The target is alanine acetyltransferase from Gluconobacter wancherniae.

Target sequence: MTLHDIRVSRLGSGCEALLAAMHAEAFEAGEVWDEASFGSLLSIRGTEAIVAMVEGQPAGFLLLRTIADESEILTLAVRPNVRRLGIGACLVRESMKDYSVFLEVSVLNKGALRLYKRCGFSEVGCRSSYYADGSDALVLLFKP

Starting nanobody, numbered sequentially along the chain: EVQLVESGGGLVQAGGSLRLSCVASGITGISDLMAWYRQPPGNERDWVATIGVESTNYADSVKGRFTVSRDNAKNTLYLQMNSLEPEDTATYYCWDLFRRIWGQGTLVTVSS

In silico complex, binder last:
Amino acid sequence: MTLHDIRVSRLGSGCEALLAAMHAEAFEAGEVWDEASFGSLLSIRGTEAIVAMVEGQPAGFLLLRTIADESEILTLAVRPNVRRLGIGACLVRESMKDYSVFLEVSVLNKGALRLYKRCGFSEVGCRSSYYADGSDALVLLFKP
Amino acid sequence: EVQLVESGGGLVQAGGSLRLSCVASGITGISDLMAWYRQPPGNERDWVATIGVESTNYADSVKGRFTVSRDNAKNTLYLQMNSLEPEDTATYYCWDLFRRIWGQGTLVTVSS
């Protein structure tokens, strides 16, 4: 028996309310993307959601944009009640299957930084004072 | 430090027009995905419009009356508001979605 059967699906338009609900559970109120935001994000060419299901229930997602053989992770959210099941790593590794992947993440987000580095991402840059709290964004890259 | 600064708000009679600006300071430009929100007095902040690289989307209540645009050379986002109604009275905020930065807001008051 596998205690942590994680199934992933790639979704486009139509899942905005689900993504917004999971994002609101995972982020502070001032940082949450609402349903309108996900509508706009999913309308960008090359954008899709990778949604993780555990026991038939949505557990988290990763929003990915792919253009010209390069992908960007736009956000990653895992529902708090299922965080220790490897869902984040599963989503990240699914995003890395085809192309180079880059992302930006706050230097203060130590958990996400540890996760991405464990999955094989390297630091390749930094954007000073990028976020509202004044924190820098690290630019991470994975080349397959 | 990155800041977004809205301007162009004020008092206008119903049927009138205003153009709001949102200027990014302290960095090189606004993000590819920007939005306008508004907060009517005593109410929650509501989405108005979003502009991306290839598409623009509007709330139903403002379609045909409001136009969002950008001038990347000036690091500026605009909201042209026409045929204003008293229900458009609100503090208007710009939102840089990727940086997760709100502007300070500019008040628009539409008198009947």

Nothing here is measured by experiment: the structures and the effects on binding are all computational predictions.

## Mutant 1: Gly52 and Arg100

The starting nanobody is our first template, the best design so far. It receives two mutations, Gly52 to Leu in CDR2 and Arg100 to His in CDR3. Gly52 has no steady contact, while Arg100 lies against the target's Phe27, Glu31 and Trp33.

With both mutations, the binder is predicted to grip the target better, and it becomes the template.

Leu52 reaches the target's Arg65 and Leu74, and His100 sits against Glu31 and Tyr131. The pose also shifts. The binder's Leu33 gains the target's Trp33, its Trp47 gains Ser40, and its Ser55 forms a hydrogen bond to Arg65, while its Leu97 and Phe98 lose Leu41, and Leu97 also loses Ser37. Leucine plausibly fills space that glycine leaves empty, but we cannot credit either mutation alone.

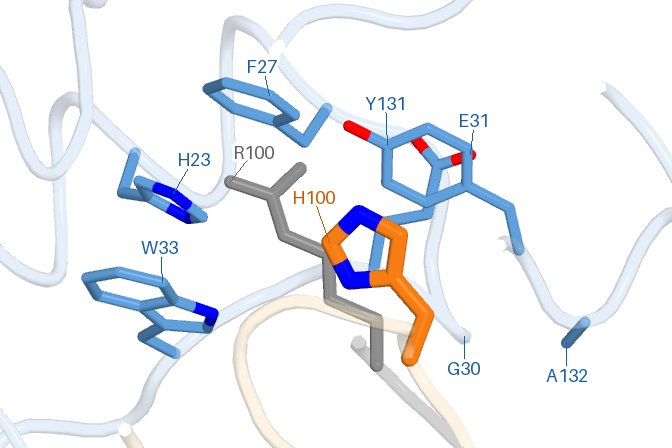
Arg100 to His near the target's Glu31, Trp33 and Tyr131, with the old side chain gray, the new one orange and target residues blue. Each close-up shows one of several predicted models, with close polar atoms joined by dashes; the text follows the consensus of the predictions, so the two can differ.

## Mutant 2: Leu97 and Arg99

Two CDR3 mutations come together, Leu97 to Tyr and Arg99 to Tyr. Leu97 rests on the target's Trp33 and bonds to it through its own backbone. Arg99 lies along the target's Tyr130 and hydrogen-bonds to the backbones of Tyr130 and Ala132.

With this pair, predicted affinity falls sharply, so the template stays.

The model cannot place this mutant reliably. Two bulky rings may crowd the loop, though either tyrosine could be responsible.

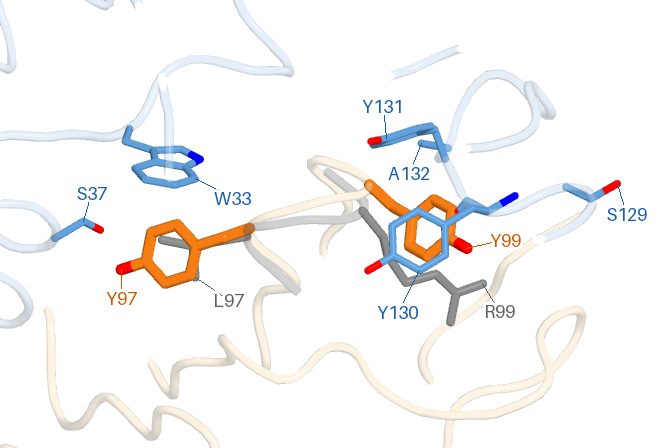
Leu97 to Tyr and Arg99 to Tyr, laid onto the template's pose beside the target's Trp33 and Ser129 to Ala132.

## Mutant 3: Ser55

The mutation is Ser55 to Val in CDR2. The serine touches the target's Ile44 and hydrogen-bonds to Arg65.

As a variant of the template, this is predicted to be a much weaker binder, and it is dropped.

Val55 still meets Ile44, and the binder's Leu52 now does too, but valine has no hydroxyl to offer Arg65. The extra nonpolar contact apparently cannot replace that bond.

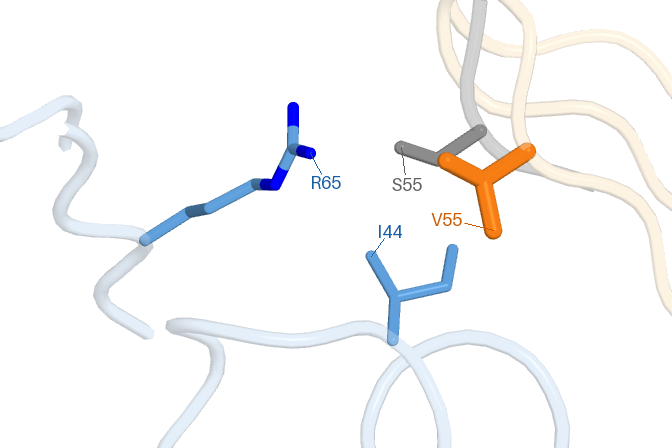
Ser55 to Val beside the target's Ile44 and Arg65.

## Mutant 4: Leu52

Next is Leu52 to Glu. This CDR2 leucine lies against Arg65 and Leu74, both on target strands.

With glutamate here, the binder is expected to grip far worse. Leucine stays.

No dependable binding mode emerges. A nearby arginine might seem to invite an acid, but the site probably favors nonpolar contact, and burying a charge beside Leu74 would be costly.

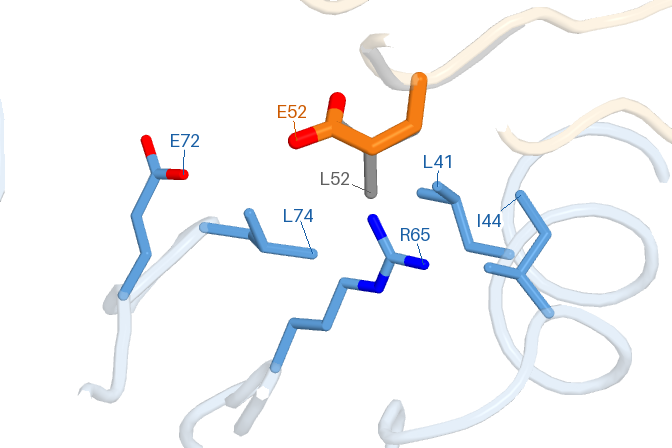
Leu52 to Glu, laid onto the template's pose near the target's Ile44, Arg65 and Leu74.

## Mutant 5: Leu33 and Phe98

This mutant combines Leu33 to Met in CDR1 with Phe98 to Met in CDR3. Both original residues touch the target's Trp33. The leucine also meets Leu41, and the phenylalanine Leu74.

After these mutations, affinity will probably drop steeply, and neither is kept.

The complex is too uncertain to read contacts from. Methionine is also hydrophobic, so the loss may reflect shape and added flexibility, but the two effects cannot be separated.

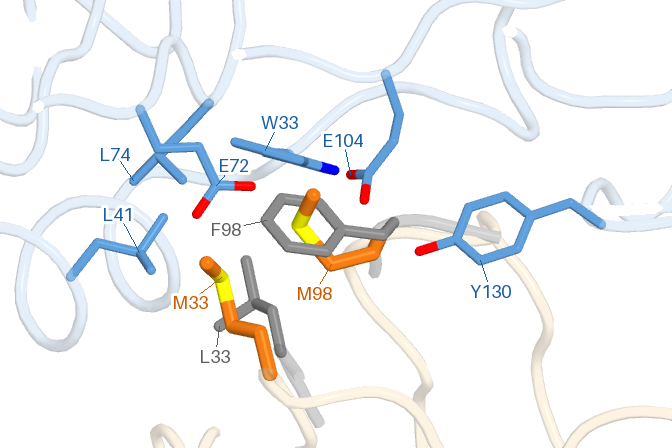
Leu33 to Met and Phe98 to Met near the target's Trp33, Leu41 and Leu74.

## Mutant 6: Asn57

Asn57 to Asp turns a CDR2 amide into an acid. The asparagine touches Ser40 in a target helix and hydrogen-bonds to its backbone.

This variant is a weaker binder in the prediction, so the template is unchanged.

Asp57 stays against Ser40 but trades the backbone bond for a hydrogen bond to Ser43. Aspartate cannot donate to a backbone carbonyl as asparagine can, which may explain the loss.

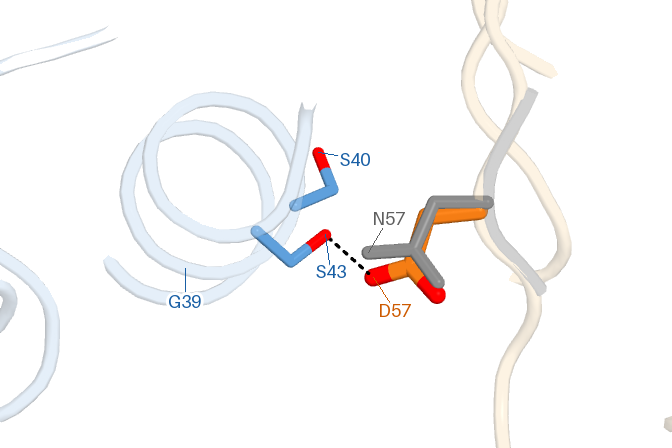
Asn57 to Asp beside the target's Gly39, Ser40 and Ser43.

## Mutant 7: Phe98

Phe98 to Leu is a single mutation of the CDR3 ring that spans the target's Trp33 and Leu74.

With leucine, the modelled grip is worse, and phenylalanine remains.

Leu98 keeps Trp33 but no longer reaches Leu74. The smaller side chain seems unable to bridge the two.

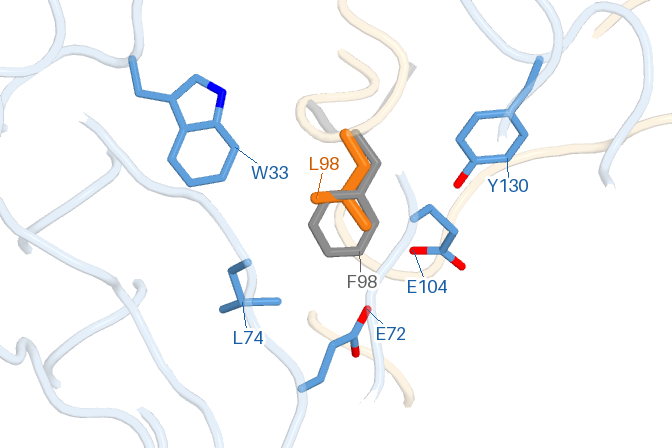
Phe98 to Leu near the target's Trp33, Glu72 and Leu74.

## Mutant 8: Arg99

Here the mutation is Arg99 to Ile. The arginine runs along the target's Tyr130 and bonds to its backbone, while its own main chain pairs with that of Ala132.

With this change, affinity is expected to decrease greatly. Arginine is retained.

The prediction settles on no trustworthy pose. Isoleucine lacks arginine's reach and side-chain hydrogen-bond donors, so the hold on this target loop is probably lost. The same could apply to tyrosine in mutant 2, which also lacks the guanidinium group.

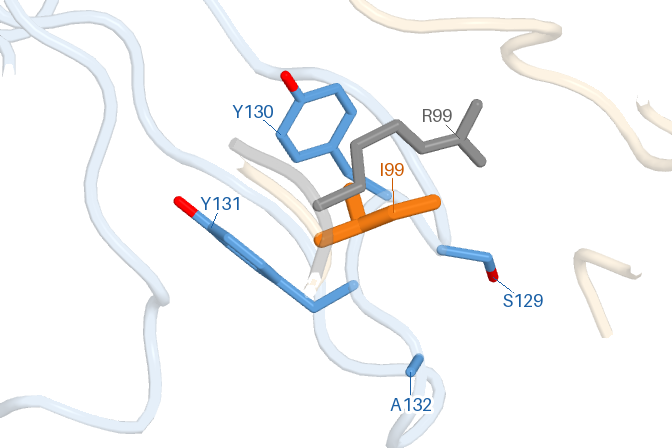
Arg99 to Ile beside the target's Ser129, Tyr130, Tyr131 and Ala132.

## Mutant 9: Phe98

Phe98 to Pro again replaces the ring lying against the target's Trp33 and Leu74.

Relative to the template, this is computed to be a far weaker binder, and it is set aside.

Pro98 only grazes the target's Trp33 and Tyr131, and the binder's His100 loses Tyr131. Proline removes most of the contact surface and constrains the backbone, which likely disturbs the neighboring residues too.

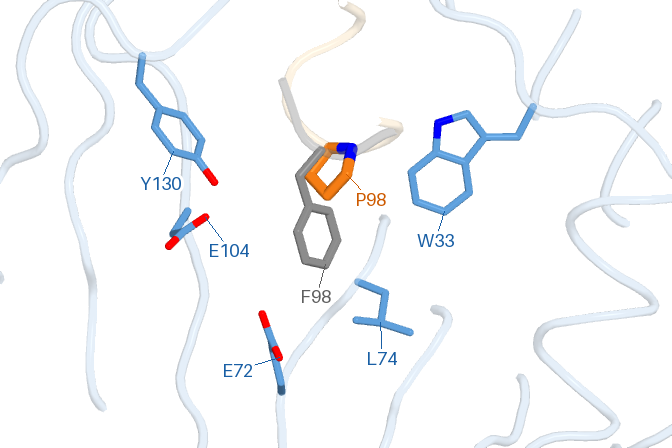
Phe98 to Pro near the target's Trp33, Leu74 and Tyr130.

## Mutant 10: Leu97

The mutation is Leu97 to Met in CDR3. Leucine contacts the target's Trp33 and makes a backbone hydrogen bond to it.

With methionine, the binder is predicted to grip the target far better. This mutant becomes the template.

Met97 makes the same contacts, so they do not explain the gain. Perhaps its unbranched, flexible chain fits more closely against the tryptophan ring.

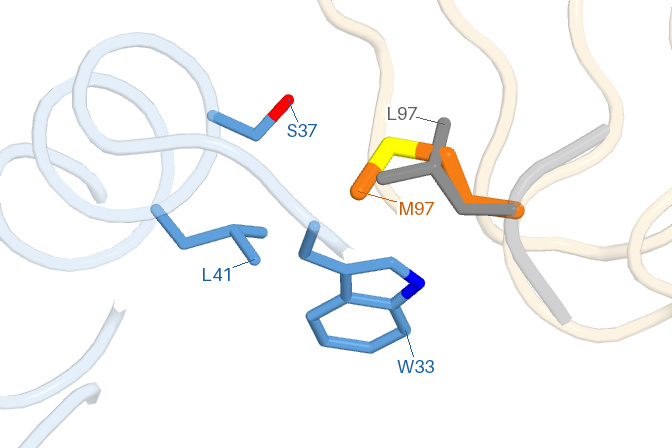
Leu97 to Met near the target's Trp33, Ser37 and Leu41.

## Mutant 11: Ser55

Ser55 to Glu replaces the small CDR2 residue that touches the target's Ile44 and hydrogen-bonds to Arg65.

In this case affinity will probably decrease, and serine stays.

Glu55 keeps Ile44 and forms a salt bridge with the target's Arg45, but the bond to Arg65 is gone. The new pairing may partly compensate, which would fit a smaller loss than with valine.

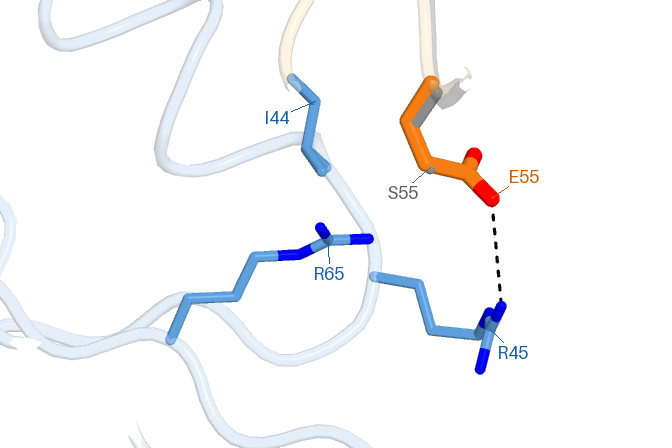
Ser55 to Glu among the target's Ile44, Arg45 and Arg65.

## Mutant 12: Phe98

Phe98 to Trp enlarges the CDR3 ring, which in the current template meets the target's Trp33, Glu72 and Leu74.

This variant is predicted to be a much weaker binder than the template and is not kept.

Trp98 retains these contacts and adds a hydrogen bond to the Leu74 backbone, yet the binder's His100 loses the target's Tyr131. The larger ring may push CDR3 out of position. Since smaller residues also fare worse, phenylalanine seems to match the available space.

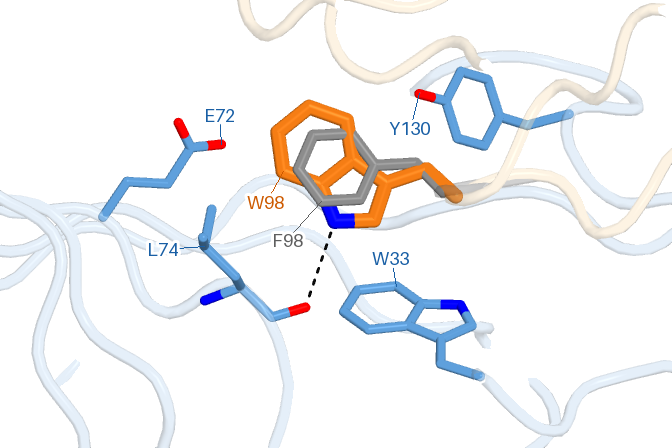
Phe98 to Trp near the target's Trp33, Glu72, Leu74 and Tyr130.

## Mutant 13: Ser55

Ser55 to Trp puts a large aromatic group where serine meets the target's Ile44 and Arg65.

With tryptophan, the computed grip is far worse, so the template stands.

The model finds no convincing placement. The ring is probably too bulky and, like valine and glutamate, a poor substitute for serine's hydroxyl next to Arg65.

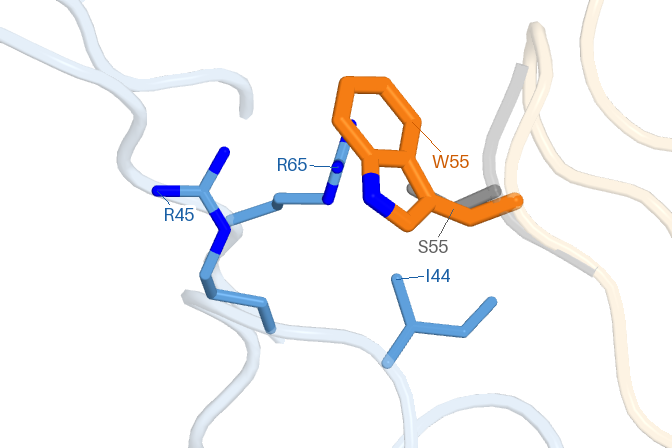
Ser55 to Trp near the target's Ile44, Arg45 and Arg65.

## Mutant 14: Asn57

Asn57 to Lys lengthens the CDR2 side chain that touches the target's Ser40 and bonds to its backbone.

With this mutation, affinity is expected to increase, and the mutant becomes the template.

Lys57 extends along the target's Ser40, Ser43 and Ile44 and hydrogen-bonds to the Ser43 backbone. The binder's Leu52 also gains Ile44. Exposed carbonyls at the end of a helix often welcome a positive donor, which would explain why lysine helps where aspartate does not.

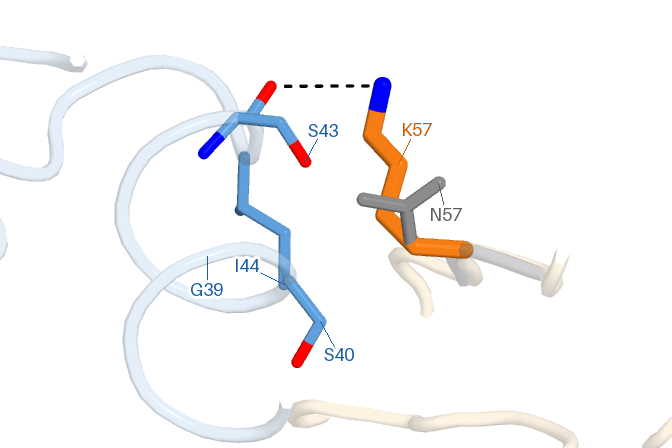
Asn57 to Lys beside the target's Gly39, Ser40, Ser43 and Ile44.

## Mutant 15: Lys57

Lys57 to His replaces the lysine that lies along the target's Ser40, Ser43 and Ile44 and bonds to the Ser43 backbone.

As a variant of the template, it is a far weaker binder by prediction. Lysine stays.

His57 still touches both serines but loses Ile44 and the hydrogen bond, and the binder's Phe98 loses the target's Glu72. Shorter, stiffer and mostly neutral, histidine probably cannot bring a donor to the backbone here.

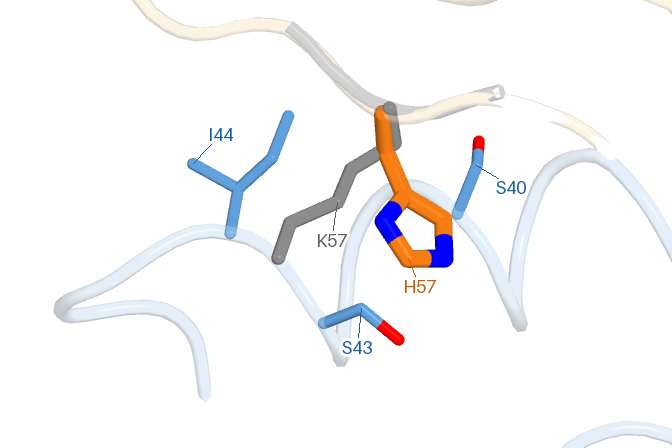
Lys57 to His beside the target's Ser40, Ser43 and Ile44.

## Mutant 16: Ser31

The mutation is Ser31 to Arg in CDR1. The serine only brushes the target's Tyr130.

With arginine, the binder is predicted to grip much worse, and the template is retained.

Arg31 hydrogen-bonds to Tyr130, but other contacts rearrange. The binder's Leu33 exchanges the target's Trp33 for Ile44, its Leu52 exchanges Arg65 for Ser40, its Trp47 loses Ser40, and its Lys57 gains a bond to the Gly39 backbone. Accommodating the long side chain seems to pull the binder away from better contacts.

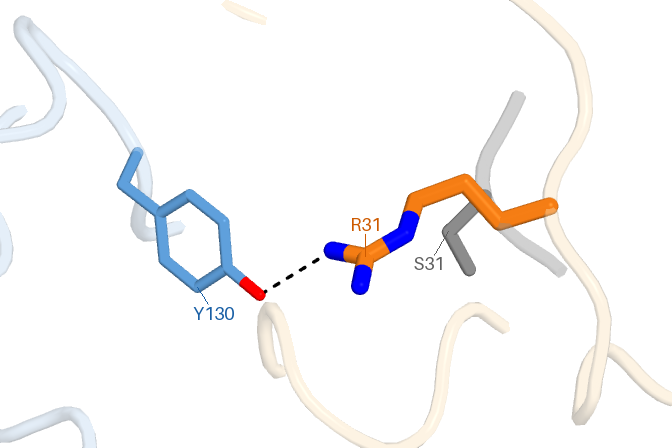
Ser31 to Arg beside the target's Tyr130, with the old binder laid onto the new pose.

## What the target wants

The best design is mutant 14, which carries Gly52 to Leu, Asn57 to Lys, Leu97 to Met and Arg100 to His. It is predicted to bind far better than the starting nanobody, with a confidently modelled interface.

Final sequence: EVQLVESGGGLVQAGGSLRLSCVASGITGISDLMAWYRQPPGNERDWVATILVESTKYADSVKGRFTVSRDNAKNTLYLQMNSLEPEDTATYYCWDMFRHIWGQGTLVTVSS

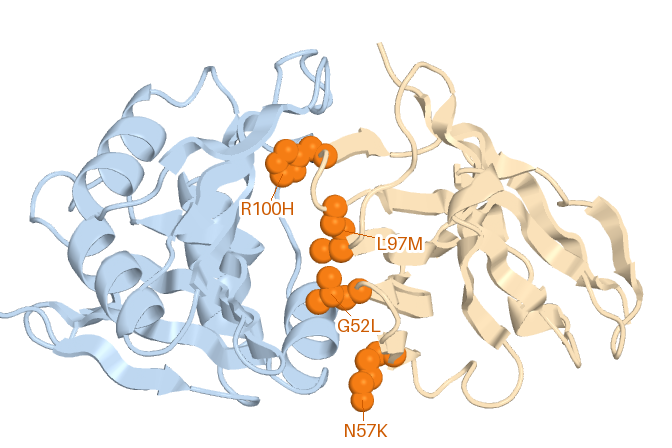
The final complex, with the target pale blue, the binder pale orange and the side chains that differ from the start as orange spheres.

The predictions favor a hydrophobic cluster around the target's Trp33, formed by the binder's Leu33, Trp95, Met97 and Phe98. Position 97 prefers methionine to leucine, while position 98 prefers a phenylalanine-sized ring that also reaches the target's Glu72 and Leu74. Arg99 holds the target loop at Tyr130 and Ala132, with the binder's His100 and Ile101 alongside, although the contribution of His100 is never isolated.

In CDR2, the predictions favor nonpolar leucine at 52 against the target's Ile44 and Arg65, a small hydroxyl at 55 for Arg65, and a long, positive donor at 57 for the Ser43 backbone. The binder's Tyr37, Trp47 and Thr50 contact the target between Asp34 and Ser40, but no alternatives are tested there.

The changes to avoid, by these predictions, are acids at 52, 55 or 57, valine or tryptophan at 55, histidine at 57, smaller or larger residues at 98, isoleucine at 99 and arginine at 31. A new hydrogen bond or salt bridge does not pay off in these models when it comes at the expense of the existing fit.